# Shaping a minibinder for a CASTOR ACT domain protein

The target was a CASTOR ACT domain-containing protein from Dermatophilaceae, possibly a single domain of it.

Target sequence: MTMTHDRIPTAAGRPGWALRLHHADLVFARLAAGSDVPDWAKGARPLSTVAWNEGETSVLAPADVVPHDVDRFGPWRAFEVEGHVDFLLTGVLHGILSPLAAAQIAVTTVSTYRTDWILVPTDHVDQAVNVWRYQGYVVTTDATDGADGSAATTEGGRA

Starting minibinder: GLRIVDYYEDNGTLTRLIYDENGRLIRAYYLEPISEDVFLLFIHTLNPETGRFEVDIYRLYRHR

The two are predicted to dock like this:
């Protein structure tokens, strides 16, 4: 068996952190304004958030925990910005989002104390991953949050 | 020593991640099948001087 190859020209280097894809479909659930935090969202993995404003209580949560009779928007898959990120640098989020916009992929974001989460419609995840990898971003899927069958190799035991 | 993690993604891409002794990701490989005899190989390497990943991308052709 013989392999040949062509090298594809690439862009300049990208930051030394990764985008970690989480397995769950997330949805935004709409609750009446002033609603308390629903029990089904508390501790839901990989992420849940609650926002209150004058018009609604909005809950981001895994689709499978949201009651079926609740208005919902989605589904989305979540990419966590993971690693040592200097959020004081300008353009970090712009660098992540602009390639998706150029590819006409819808995106939204959620910020937590530690990092940003990038939400991509479930049916555009494979395209988003390819777009980011072509741009030089590392995208990983071996999450410890119960992601499917990532196999750690026993070859890592070499000395 | 280095820690190496290999897995297949749902779309058939073979992924290898290489971490240094401090748990920092230093190299990532993605081998994506395009067709029976054509693959895309992504190689991401952490440049220790800049702290940035550099990517090399190859289209591979298997000959019968």
């Amino acid at each position: 068996m013989t392999m040949t190859h062509d090298r594809i020209p690439t862009a300049a280097g990208r930051p030394g952190w990764a985008l970690r894809l989480h397995h769950a479909d997330l949805v935004f659930a709409r609750l009446a304004a002033g609603s308390d935090v629903p029990d089904w969202a508390k501790g839901a993995r990989p992420l849940s958030t609650v926002a209150w404003n004058e018009g609604e209580t909005s809950v981001l949560a895994p689709a499978d925990v949201v009651p079926h009779d609740v208005d919902r928007f989605g589904p989305w898959r979540a990419f966590e910005v993971e690693g040592h990120v200097d959020f004081l640098l300008t353009g970090v989020l712009h660098g992540i989002l602009s390639p998706l916009a150029a590819a006409q992929i819808a995106v939204t974001t959620v910020s937590t104390y530690r990092t940003d989460w990038i939400l991509v419609p479930t049916d555009h995840v494979d395209q988003a991953v390819n777009v980011w990898r072509y741009q030089g971003y590392v995208v990983t899927t071996d999450a410890t949050d119960g992601a499917d069958g990532s196999a750690a190799t026993t070859e890592g035991g070499r000395a | 020593g280095l820690r190496i993690v290999d897995y297949y993604e749902d779309n058939g891409t073979l992924t290898r991640l290489i971490y240094d002794e401090n748990g920092r990701l230093i190299r990532a490989y993605y081998l994506e099948p395009i067709s029976e005899d054509v693959f895309l190989l992504f190689i991401h390497t952490l440049n220790p001087e800049t702290g940035r990943f550099e990517v090399d991308i190859y289209r591979l052709y298997r000959h019968r």

All structures and binding changes here were computed by a predictive model, not measured.

## The patch around target Val138

The first mutant was Tyr30Phe. In the binder's third strand, Tyr30 rested against target Arg133 and hydrogen-bonded to the backbone of target Val139. The mutant was predicted to bind better and became the current lead. Phe30 gave up the hydrogen bond but touched target Arg133, Val138 and Val139, suggesting that the ring fitted more comfortably without its hydroxyl.

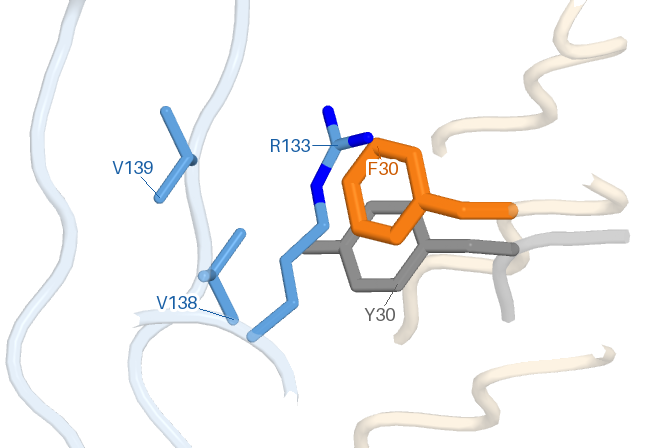
Tyr30Phe, with the old side chain gray, the new one orange, and target Arg133, Val138 and Val139 blue. Here and below, any dashes link polar atoms that lie close in one sampled model; the text follows the consensus of the predictions, so the two can differ.

Leu17Phe enlarged a second-strand residue that touched target Thr140. By the model, binding became less likely, so Leu17 stayed. No reliable pose emerged, though a rigid ring may have been too bulky here.

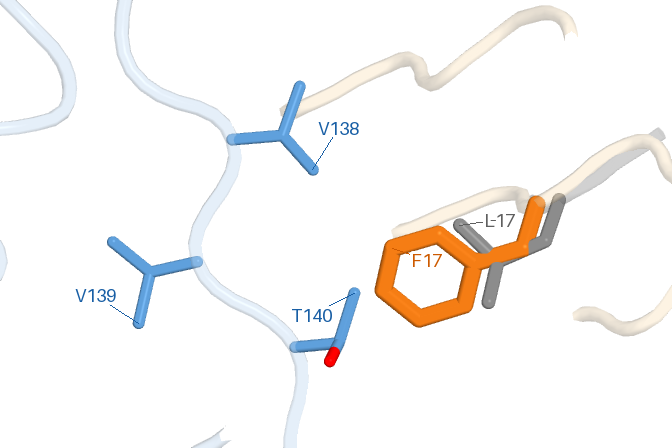
Leu17Phe beside target Val138, Val139 and Thr140.

Phe30Tyr + His44Tyr restored the tyrosine beside target Arg133 and replaced a fourth-strand histidine lying against target Gly136 and Val138. The pair was predicted to bind worse and was dropped. Tyr44 hydrogen-bonded to the target backbone at Arg133 and Tyr137, while binder Glu32 lost its bond to target Asn130. Undoing Tyr30Phe could alone explain the decline.

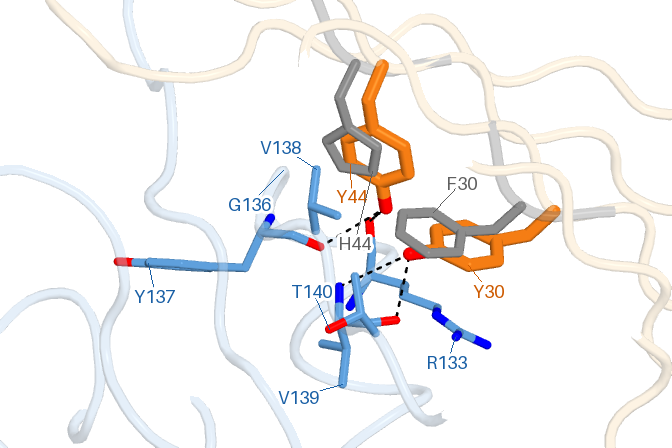
Phe30Tyr + His44Tyr near target Arg133, Gly136, Tyr137, Val138 and Val139.

Phe53Gln altered a fifth-strand residue that touched target Val138 and shared a backbone hydrogen bond with target Gly16. Predicted binding worsened, and the current lead kept Phe53. Gln53 still reached Val138, but its backbone bond moved to target Arg14, and binder Phe30 lost contact with both target valines. An aromatic ring at position 53 may help organize this patch.

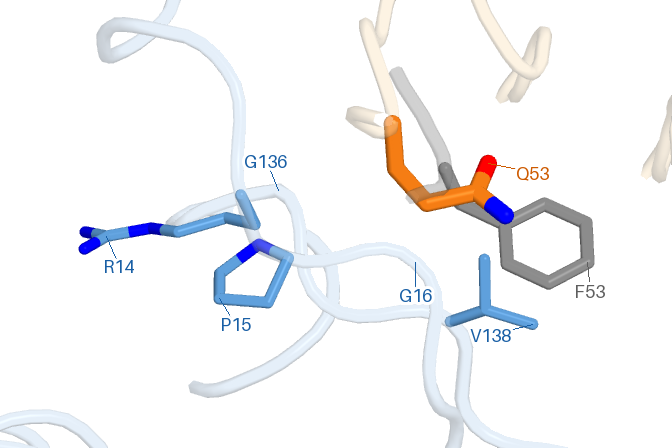
Phe53Gln with target Arg14, Gly16 and Val138.

## Polar contacts and the edges of the sheet

In Tyr7Glu + Asp56Gln, the original tyrosine touched target Ala143 and hydrogen-bonded to the backbone of target Thr141, while the aspartate formed a salt bridge with target Arg7. The model found this mutant far less likely to bind, and it was discarded. Its placement was uncertain; losing the ring, the charge pair or both could have been responsible.

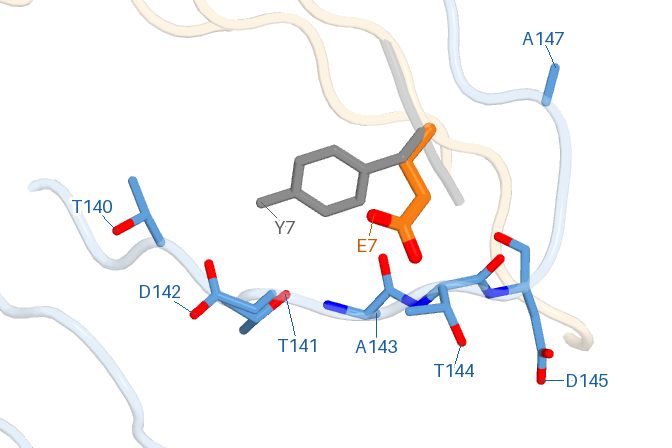
Tyr7Glu laid onto the earlier design's pose, near target Thr141 and Ala143.

Leu17Phe + Arg52Pro changed residues that touched target Thr140 and Pro15, respectively. It was predicted to bind far worse, leaving the current lead in place. The model could not settle on a complex. Leu17Phe had already hurt alone, and proline, which lacks a backbone NH, may have added to the damage by distorting the fifth strand.

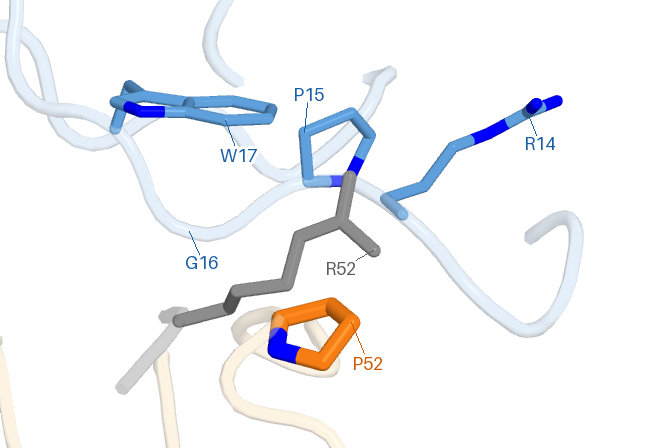
Arg52Pro beside target Arg14, Pro15, Gly16 and Trp17.

Asp6Phe + Glu9Ile made two first-strand acids hydrophobic. Asp6 had no steady partner, whereas Glu9 formed a salt bridge with target Arg133. Modelled binding declined, and neither change was kept. Without a dependable pose, the missing salt bridge was only a plausible cause.

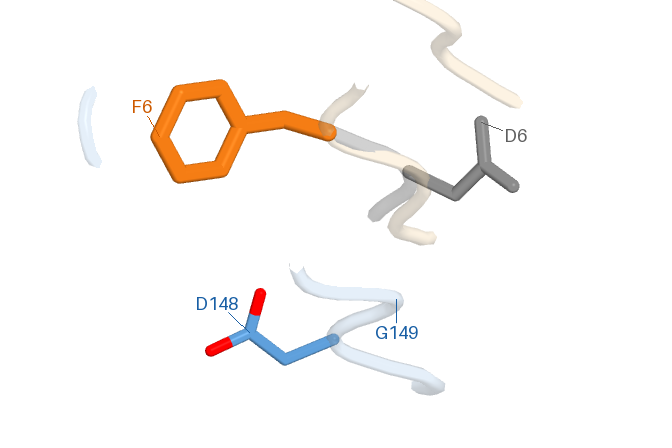
Asp6Phe laid onto the earlier design's pose, near target Asp148 and Gly149.

Glu32Gln neutralized a third-strand residue that hydrogen-bonded to target Asn130. This mutant was more likely to bind, by the model, and became the current lead. Gln32 kept the bond, so a neutral amide apparently sufficed. Elsewhere, binder Glu9 reached target Thr141, and the backbone bond to target Gly16 passed from binder Phe53 to Gly51, so the benefit may not have been purely local.

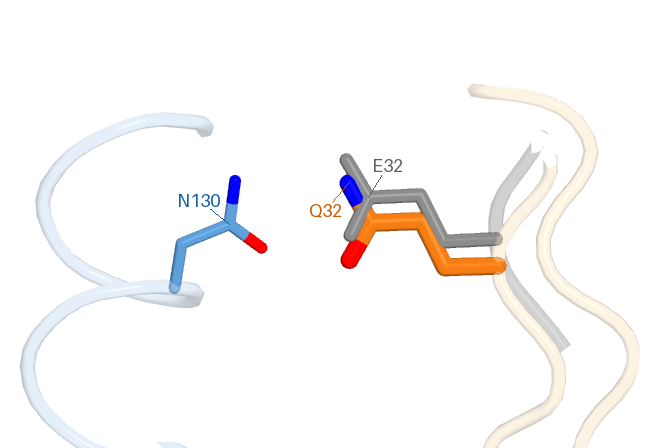
Glu32Gln beside target Asn130.

Leu2Tyr changed a first-strand residue whose backbone paired with target Gly156. Predicted binding was about the same, and Leu2 stayed. Tyr2 had no steady target contact, suggesting that this pairing contributed little.

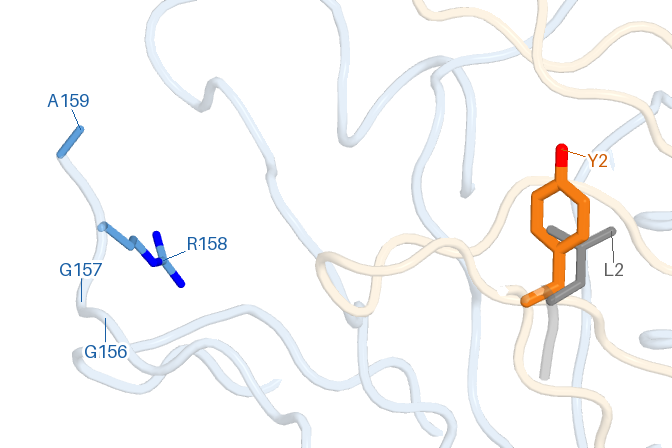
Leu2Tyr near target Gly156, Gly157, Arg158 and Ala159.

## Against the target helix

Phe42Gln + His44Tyr changed two fourth-strand residues: the phenylalanine lay against target Arg133 and Tyr134, the histidine against target Gly136 and Val138. Binding was predicted to be far worse, and the pair was set aside. No trustworthy pose resulted. Removing a ring from the helix surface may have been costly, but His44Tyr was never tested alone and could share the blame.

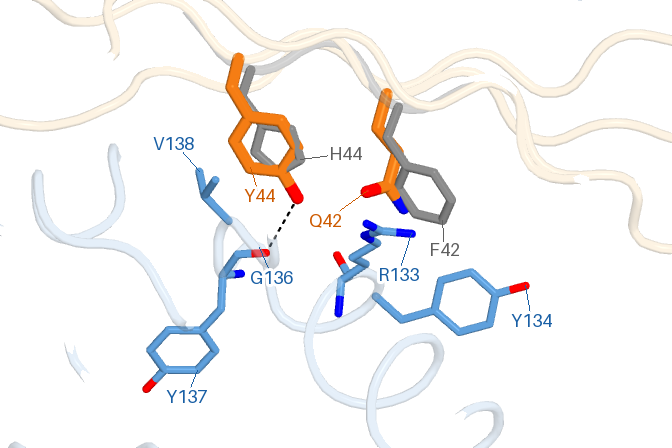
Phe42Gln + His44Tyr with target Arg133, Tyr134, Gly136 and Val138.

Gly1His + Leu40Asp altered the binder's first residue, which grazed target Gly156, and a fourth-strand leucine against target Tyr134. The model predicted better binding, and both changes entered the current lead. His1 only brushed the target, while Asp40 stayed against Tyr134 and added a hydrogen bond to it. A carboxylate suits a tyrosine hydroxyl, although neither change was isolated.

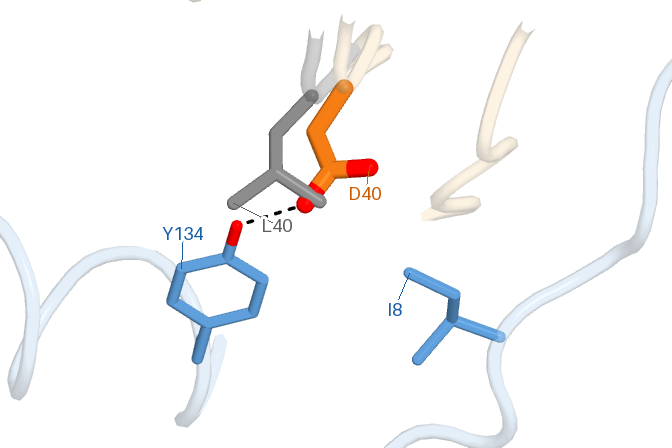
Leu40Asp with target Ile8 and Tyr134.

## The fifth strand and the target's N-terminal stretch

In His1Asp + Tyr58Trp, the histidine had skimmed the target's C-terminal tail and the tyrosine had lain against target His5 and Arg7. Predicted binding hardly moved, so the current lead stood. Asp1 had no steady partner, and Trp58 added contact with target Asp6 while binder Leu60 lost target His5. The gain and loss may have cancelled.

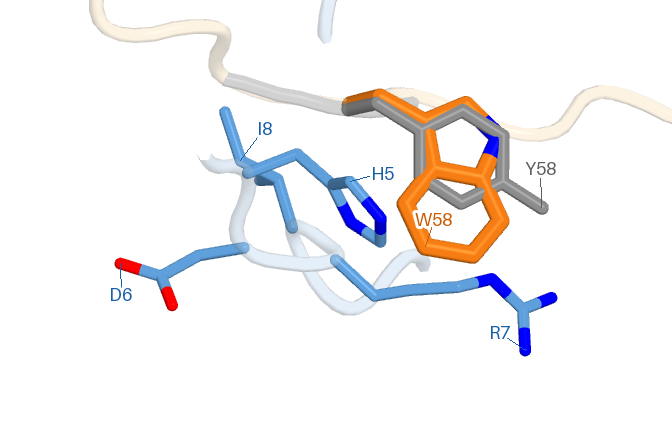
Tyr58Trp beside target His5, Asp6, Arg7 and Ile8.

Phe53Tyr + Val55Ala changed the ring against target Val138 and a valine touching target Thr10 and Gly136. Binding became more likely, by the model, and both were carried forward. Tyr53 kept Val138 and its backbone bond to target Gly16, and also reached target Ala18; Ala55 retained only Gly136. The smaller neighbor may have made room for the longer aromatic side chain.

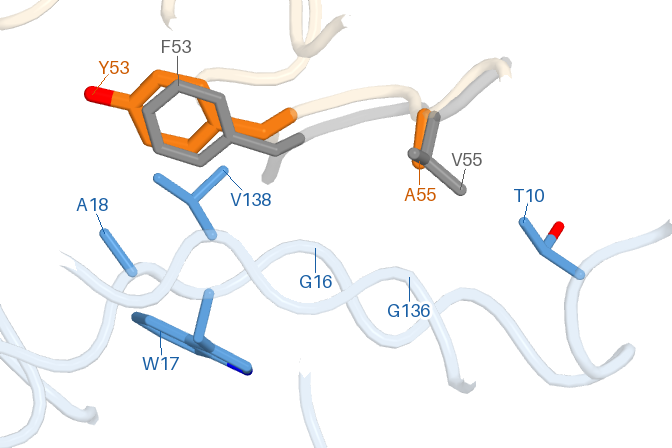
Phe53Tyr + Val55Ala with target Thr10, Gly16, Ala18, Gly136 and Val138.

Ile57Leu + Arg59Lys swapped residues whose backbones paired with target Ile8 and Asp6, respectively. Both touched Ile8, and the binder's isoleucine also reached target Thr10 and Tyr134. The mutant was predicted to bind worse and was not kept. Only the contact between position 57 and Thr10 disappeared. Isoleucine's branching may fit better, though an effect of the lysine could not be excluded.

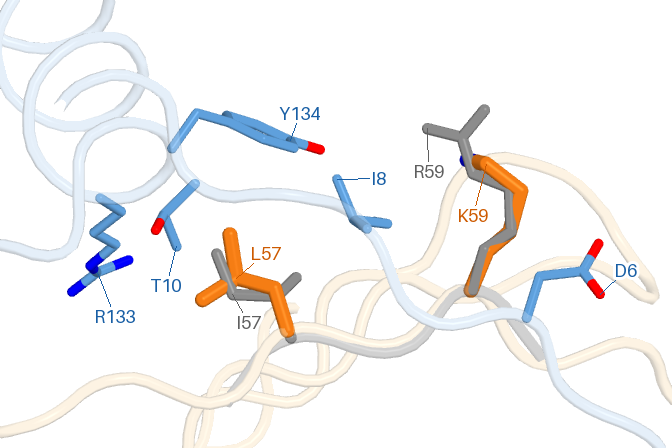
Ile57Leu + Arg59Lys with target Asp6, Ile8, Thr10 and Tyr134.

Glu54Gln + Arg62Ile replaced a glutamate without a steady partner and an arginine lying against target Met1 and Met3. Predicted binding improved, making this the current lead. Gln54 stayed free of the target, Ile62 touched the same methionines, and binder His44 lost target Gly136. These contacts did not explain the gain, though a hydrophobic strand-former plausibly suits methionines.

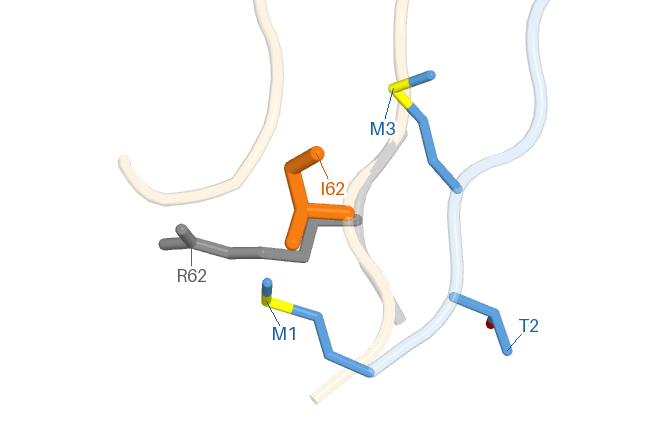
Arg62Ile beside target Met1, Thr2 and Met3.

## Charges around target Arg133

Glu9Arg + Leu17Met reversed the charge paired with target Arg133 and changed the leucine against target Thr140. By the model, the mutant was far less likely to bind, and it was rejected. Met17 still touched Thr140, but Arg9 formed salt bridges with target Asp126 and Asp148 instead. The new charge pairs probably could not replace the one with Arg133, though Met17 may also have contributed.

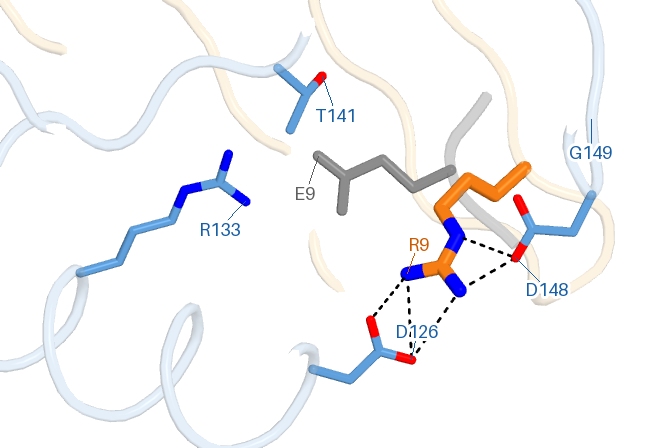
Glu9Arg with target Asp126, Arg133 and Asp148.

Phe30Asp + Leu60Val replaced the ring against target Arg133 and Val138 and shortened a leucine touching target Met3. The prediction was essentially unchanged, and neither change was adopted. Asp30 formed a salt bridge with Arg133, Val60 made only glancing contacts, and binder Tyr61 lost target Asp6. The salt bridge may have offset the lost packing.

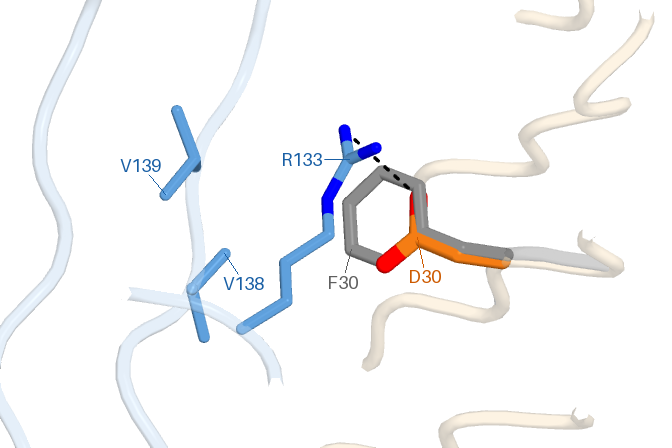
Phe30Asp with target Arg133, Val138 and Val139.

## The interface as a whole

The best design carried Gly1His + Tyr30Phe + Glu32Gln + Leu40Asp + Phe53Tyr + Glu54Gln + Val55Ala + Arg62Ile. It was predicted to bind far better than the starting minibinder, with a confidently modelled interface.

Final sequence: HLRIVDYYEDNGTLTRLIYDENGRLIRAYFLQPISEDVFDLFIHTLNPETGRYQADIYRLYIHR

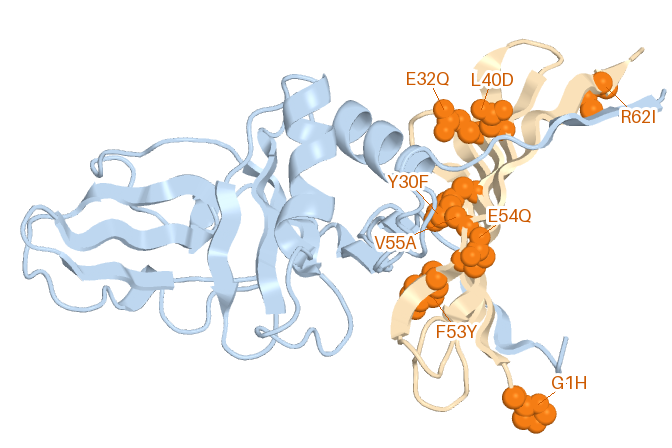
The final complex, with the target pale blue, the binder pale orange and side chains that differ from the start as orange spheres.

The predictions favored a binder whose fifth strand paired with the target's N-terminal stretch through the backbones of Ile57, Arg59, Tyr61 and His63, with hydrophobic Ile62 beside the target's methionines. Against the target helix, they favored an acid at binder position 9 for Arg133, a neutral amide at 32 for Asn130, and a hydrogen-bond acceptor at 40 and a ring at 42 for Tyr134. Around target Val138, they preferred an aromatic at binder position 53 and phenylalanine over tyrosine at 30, where aspartate was also tolerated.

In the binder, the predictions argued against phenylalanine at 17 and glutamine at 53. Proline at 52, tyrosine at 44, and the loss of Tyr7, Glu9, Phe42, Asp56 or Ile57 also looked risky. Those warnings, like the preferences at 40 and 62, came from paired changes and so remained tentative.